Q: The target is an Fe-S metabolism associated domain-containing protein from Actinomycetes.

Target sequence: MTVLPHDPSSDTPHLPEALLELVQDLADLSPTERMDLLTELADELPPPPPQLAGDPGFERVEECQSPVNVLAQVRDETVSMHVEAPPSATATRALAAILREGVDGEPVAAVLALPADLPLRLGLEGTVSPLRLGGMAGMLARVQRQVRTATR

Starting minibinder: LAEILAKFSKKELEKMARDGYRIYFKLYVFKRKYSKKLSEEEKKEIREILKEIAEIAEAIWNAAYLQ

The predicted pose of the binder on its target:
Amino acid sequence: MTVLPHDPSSDTPHLPEALLELVQDLADLSPTERMDLLTELADELPPPPPQLAGDPGFERVEECQSPVNVLAQVRDETVSMHVEAPPSATATRALAAILREGVDGEPVAAVLALPADLPLRLGLEGTVSPLRLGGMAGMLARVQRQVRTATR
Amino acid sequence: LAEILAKFSKKELEKMARDGYRIYFKLYVFKRKYSKKLSEEEKKEIREILKEIAEIAEAIWNAAYLQ
Repeated sequence: MTVLPHDPSSDTPHLPEALLELVQDLADLSPTERMDLLTELADELPPPPPQLAGDPGFERVEECQSPVNVLAQVRDETVSMHVEAPPSATATRALAAILREGVDGEPVAAVLALPADLPLRLGLEGTVSPLRLGGMAGMLARVQRQVRTATR
Repeated sequence: LAEILAKFSKKELEKMARDGYRIYFKLYVFKRKYSKKLSEEEKKEIREILKEIAEIAEAIWNAAYLQ
């Protein structure tokens, strides 16, 4: 009785409003328009600040086919997220940018509440391949672990 | 595998890719949920199975969306 296989509990770990809006925006677009939006998101992914270059806290995301590293930092219970990714890794960069919408500048509690299967909930399976979405899951897992470590 | 996949319609391939995806994330969530109870060897085995699932799902996805 306490555990049903239906989706009533999918509402408990709510997605941030910015991600819900992005999901809706993507759903309303044609396949070509979706790819254009993803390319724009990839181009807008900021590089890490120069003072973080080579920071030993950057962690390789082995699920990504490209050399992608992530660093999460906590200051005043607020998370910052930084990503190193090749300029040519458009899909991965777009997914990192989407993940940052739900992580960067957010409270620790909100970041830790993000579901492990977040990539599945974004409705991107027709636009982004399974390996890329697995890479996004790997990015999230490492960000959450780093946040936990930083908050002990 | 490409020759076999070429015999399916685009809609069939899309469903197969989506199903592979859901299986991947079910196992991924299981591994994270039970990580304290799994040995390092068991976690490694699960990561290898996840990689195999992802590779098969990727091939199906490519057949559906790339050719």

How does this 67-residue binder sit on it?

A: It has no reliable placement. Every structure and binding effect here, however plausible, is computed rather than measured.

Q: Does binding go down after the binder swap p.Tyr24Gly?

A: Tyr24, in helix 2, has no assignable partner yet. Yes, predicted binding goes down. The variant remains unplaced; glycine may weaken the helix.

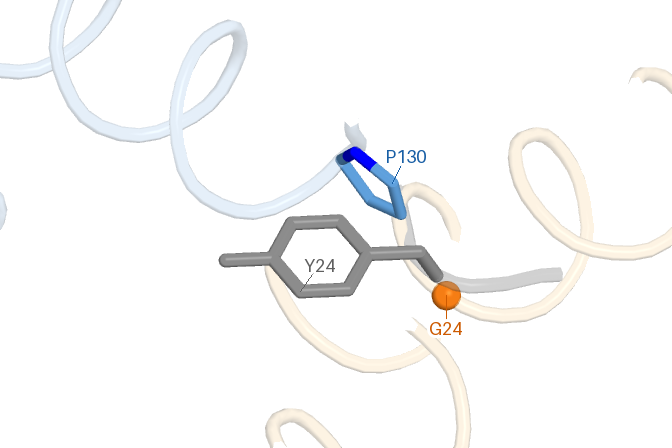
The p.Tyr24Gly swap near target Pro130, with the old binder overlaid on the new pose: old side chain gray, new orange, target residues blue. The close-ups each come from a single predicted structure, whose polar contacts are dashed; some don't hold up in repeat predictions, and the text doesn't count them.

Q: Is binding lost with p.Glu58Met, in helix 3?

A: Glu58's partners are also uncertain. Yes, modelled binding declines. With no settled pose before or after, contacts cannot explain why.

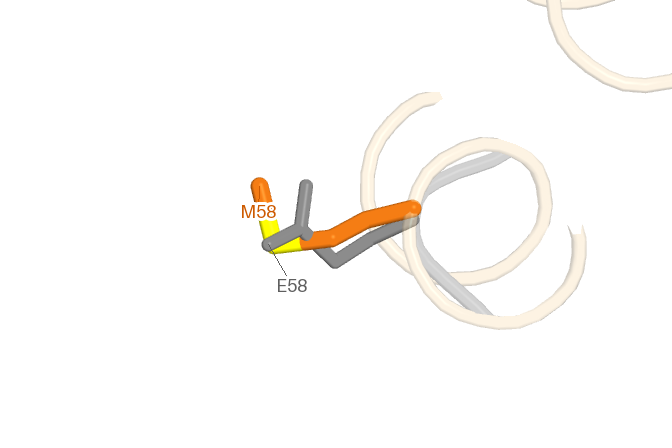
The p.Glu58Met swap, old binder overlaid on the new pose, with no target residue near enough to draw.

Q: True or false: p.Glu58Arg, at the same unplaced glutamate, strengthens binding.

A: False; predicted binding is essentially unchanged. Reversing the charge leaves the placement unresolved.

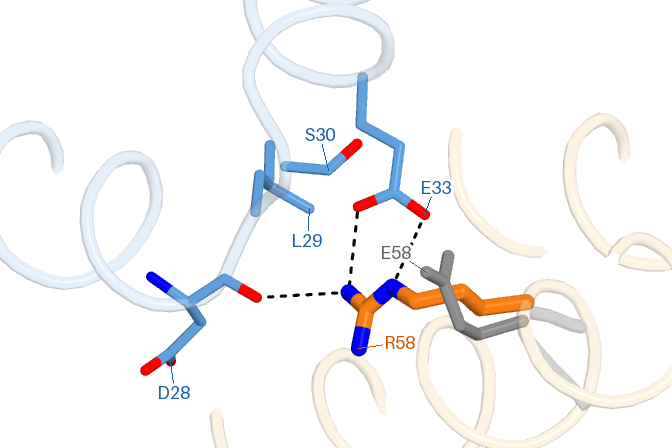
The p.Glu58Arg swap, old binder overlaid on the new pose, near target Asp28, Leu29, Ser30 and Glu33.

Q: Up, down or flat: how does p.Glu55Leu affect binding?

A: Glu55, in helix 3, has no dependable contacts. The prediction is flat. No clear pose emerges, so the starting sequence remains the working design.

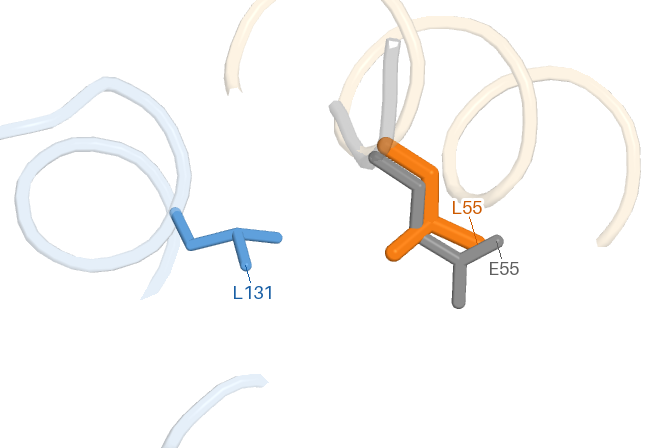
The p.Glu55Leu swap beside target Leu131.

Q: Does p.Tyr28His improve or worsen binding?

A: Tyr28, in helix 2, has no established partner. The swap improves predicted binding and enters the working design. The binder now has a credible pose, with His28 against target Ala116 and Ala137. A smaller ring probably fits better over these alanines.

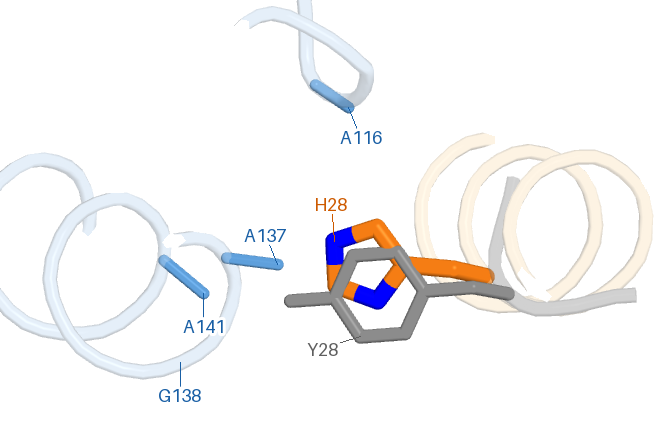
The p.Tyr28His swap with target Ala116, Ala137, Gly138 and Ala141.

Q: Does binding drop after p.Glu58His?

A: Binder Glu58 now hydrogen-bonds to the target's Ser129 and Leu131 backbone, rests against that leucine and forms a salt bridge with target Arg132. Yes, computed binding drops sharply, and the pose becomes uncertain. Histidine probably cannot reproduce the carboxylate's interactions in this placement.

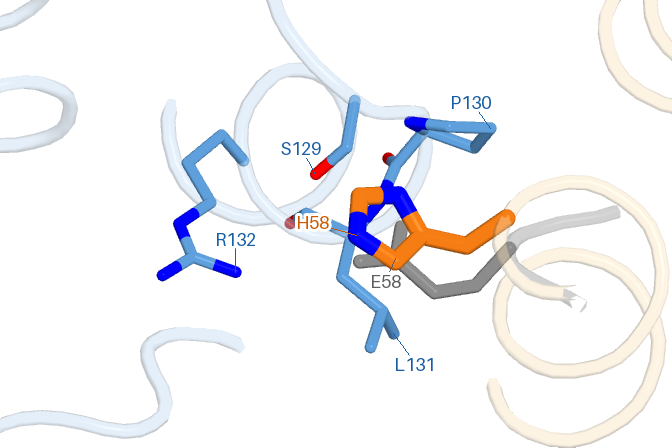
The p.Glu58His variant overlaid on the earlier pose, with target Ser129, Leu131 and Arg132.

Q: Is binding lost with p.Tyr21Arg?

A: Tyr21, in helix 2, hydrogen-bonds to the target backbone at Glu125 and Val128 and touches target Glu125, Ser129, Pro130 and Leu133. Yes, predicted binding declines steeply, leaving no trustworthy pose. A long, charged side chain may be hard to accommodate in this partly nonpolar spot.

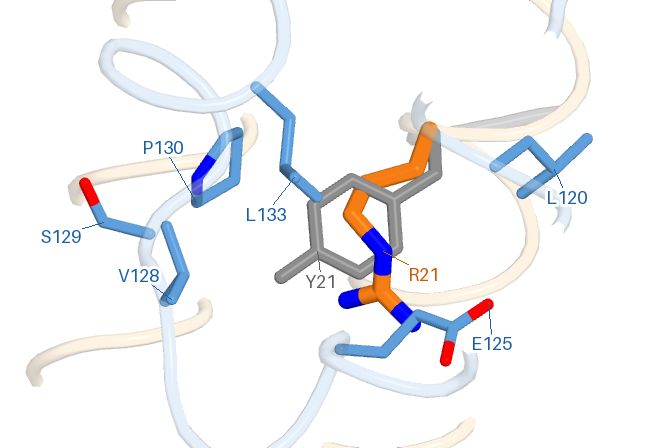
The p.Tyr21Arg variant overlaid on the earlier pose, with target Glu125, Val128, Pro130 and Leu133.

Q: True or false: p.Arg32His strengthens binding.

A: Arg32, in helix 2, touches target Ala116 and Ala141 and hydrogen-bonds to target Gln144, close to the target's Arg148. True, predicted binding improves, and the swap is kept. His32 retains only the Ala116 contact, while binder Val29 gains target Asp117 and binder Ala54 gains target Leu131. Relieving repulsion between the arginines probably outweighs the lost hydrogen bond.

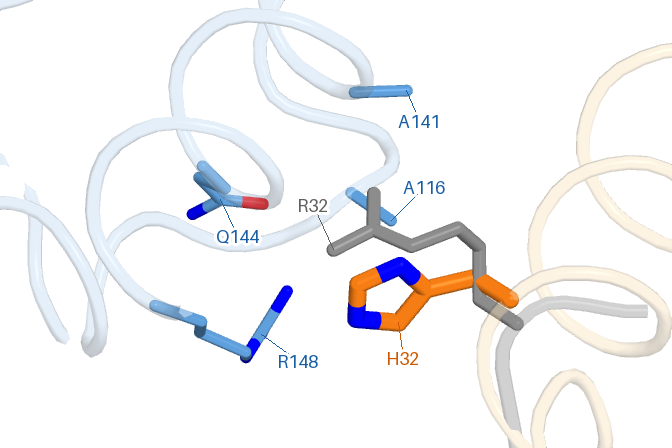
The p.Arg32His swap with target Ala116, Ala141, Gln144 and Arg148.

Q: Up, down or flat for p.Ala54Ile?

A: Ala54, in helix 3, lies against target Leu131. Modelled binding is far down, and the variant has no secure placement. The branched side chain may crowd the interface as it currently sits.

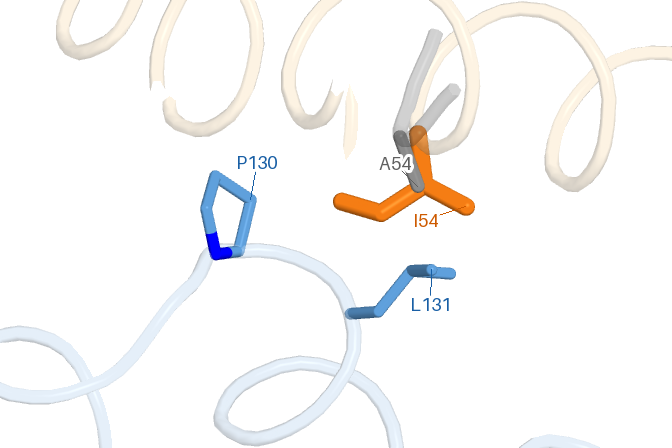
The p.Ala54Ile swap beside target Pro130 and Leu131.

Q: Does p.Trp61Tyr improve or worsen binding?

A: Trp61, in helix 3, covers the target from Gly126 through Pro130 and hydrogen-bonds to the backbone of target Glu125. The swap greatly worsens predicted binding and unsettles the pose. Tyrosine can donate a hydrogen bond, but probably lacks the indole's breadth and geometry.

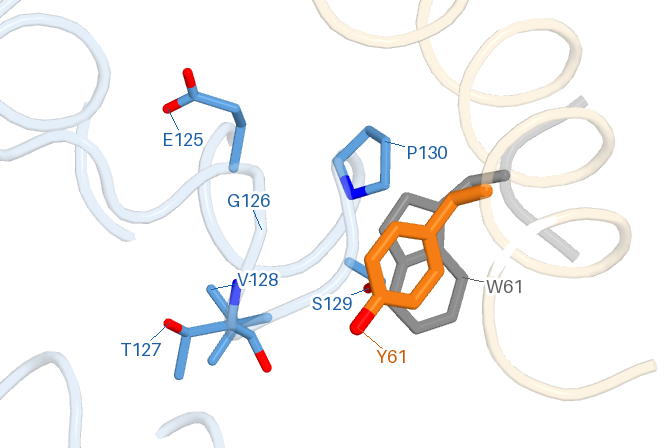
The p.Trp61Tyr swap with target Glu125 through Pro130.

Q: Does binding fall after p.Tyr24Trp?

A: Binder Tyr24 now rests on target Gly134. Yes, expected binding falls a long way. Trp24 also reaches target Ala137, but binder Tyr21 loses its hydrogen bond to target Val128 and its contact with target Ser129. Binder Phe25 leaves target Leu133, and binder Lys36 nears the like-charged target Arg152. The larger ring seems to shift its neighbours out of position.

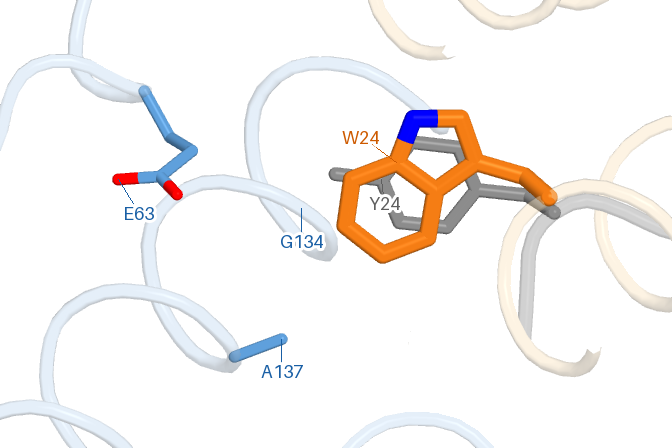
The p.Tyr24Trp swap with target Glu63, Gly134 and Ala137.

Q: Is binding lost with p.Trp61Phe?

A: Binder Trp61 still lies along the target loop, hydrogen-bonded to its Glu125 backbone. Yes, computed binding declines severely, with no convincing pose. Phenylalanine is smaller and cannot make that bond. Together with the tyrosine variant, this suggests that an aromatic ring alone is insufficient.

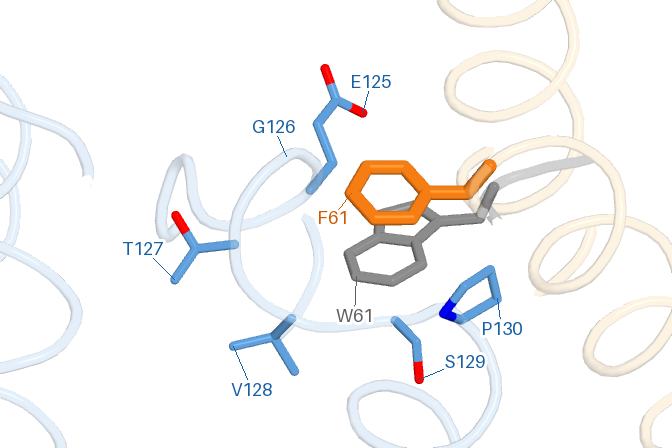
The p.Trp61Phe variant overlaid on the earlier pose, with target Glu125 through Pro130.

Q: True or false: p.Tyr21Thr strengthens binding.

A: Binder Tyr21 holds its hydrogen bonds to the target backbone and touches target Leu120, Glu125, Ser129, Pro130 and Leu133. True, predicted binding improves greatly, and the swap joins the working design. Thr21 only grazes that patch, but binder Arg22 now meets target Leu120 and forms a salt bridge with target Glu125. A small, neutral residue probably lets its neighbour settle in, as neither tyrosine nor arginine at position 21 does.

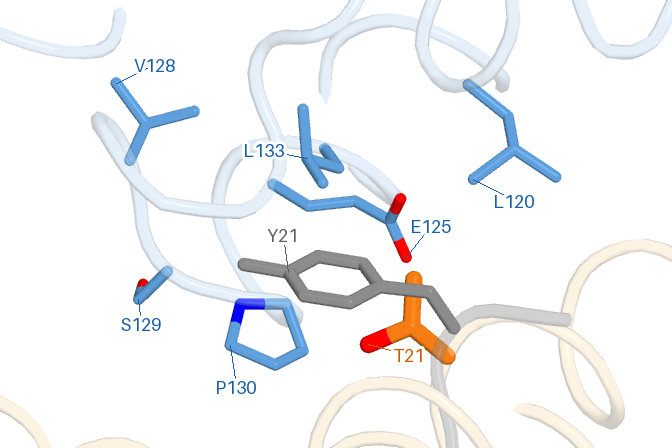
The p.Tyr21Thr swap with target Leu120, Glu125, Pro130 and Leu133.

Q: Up, down or flat for p.Ala54Ile on this working design?

A: Binder Ala54 still touches target Leu131. The prediction is flat, so alanine stays. Ile54 contacts target Pro130 and Leu131, and binder Thr21 settles against that proline. Only position 21 differs from the earlier isoleucine variant, so threonine apparently gives the interface room to adjust.

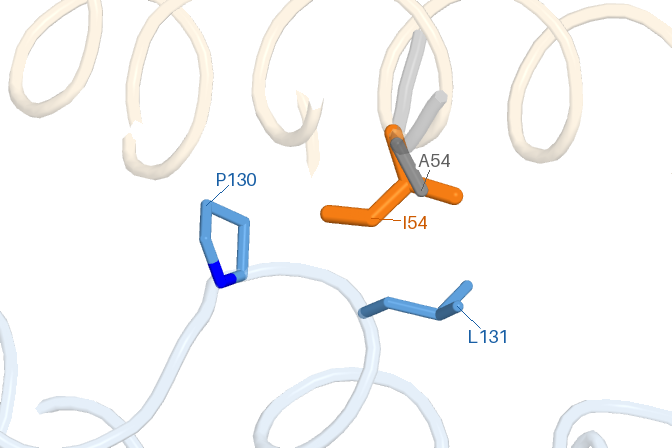
The p.Ala54Ile swap with target Pro130 and Leu131.

Q: Does p.Val29Gly improve or worsen binding?

A: Val29, in helix 2, leans on target Asp117. Neither; the swap looks neutral in the prediction and is not kept. Gly29 makes no lasting contact, suggesting that the valine contributes little.

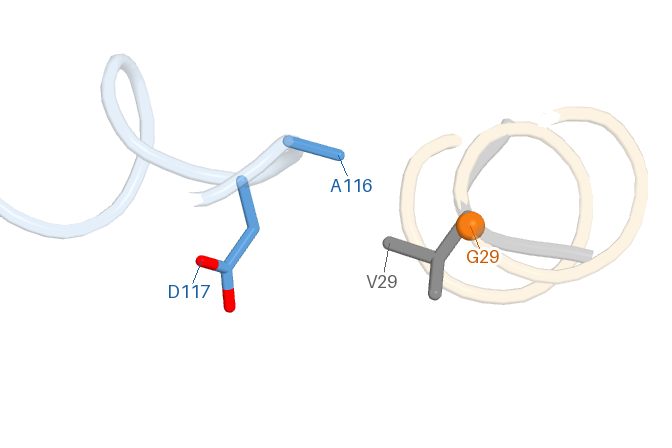
The p.Val29Gly swap beside target Ala116 and Asp117.

Q: Does binding go down after p.Ala17Ser?

A: Ala17, in helix 2, has no consistent target partner. No, predicted binding stays level, and alanine remains. Ser17 merely brushes target Pro130, probably too lightly to matter.

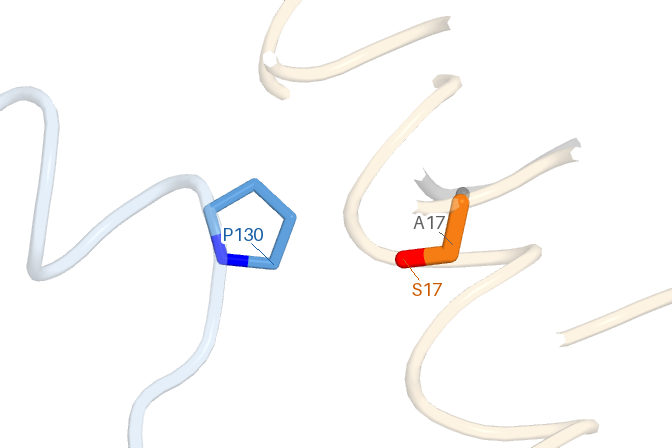
The p.Ala17Ser swap near target Pro130.

Q: Which design comes out best overall?

A: The one carrying p.Tyr21Thr/p.Tyr28His/p.Arg32His, predicted to bind far better than the start through a confidently modelled interface.

Its sequence: LAEILAKFSKKELEKMARDGTRIYFKLHVFKHKYSKKLSEEEKKEIREILKEIAEIAEAIWNAAYLQ

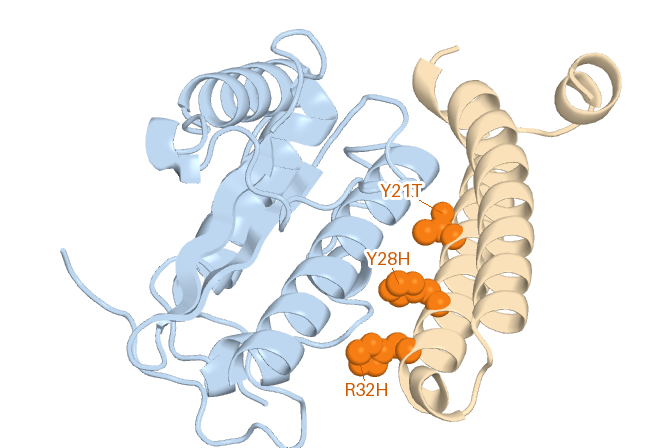
The final complex, with the target pale blue, the binder pale orange and side chains that differ from the start as orange spheres.

Q: What does this target want from a binder?

A: The predictions favor two helices covering the target between Ala116 and Ala137. On binder helix 3, they favor tryptophan at 61 along the target's Glu125 loop, and glutamate at 58 for hydrogen bonds to target Ser129 and the Leu131 backbone.

On binder helix 2, they favor small, neutral Thr21, with Arg22 paired to target Glu125, Tyr24 over target Gly134, and compact histidines at 28 and 32 against target Ala116. Binder Phe25 covers a largely nonpolar target patch including Pro119, Leu120 and Leu133, while binder Ala57 and Tyr65 meet target Pro130 and Gly126 respectively, though no variant tests those three positions.

They disfavor smaller rings at binder position 61, histidine or methionine at 58, glycine or tryptophan at 24, arginine at 21 and, probably, positive charge near target Arg148. Isoleucine at 54 is tolerated with Thr21 but not with Tyr21, and brings no predicted gain.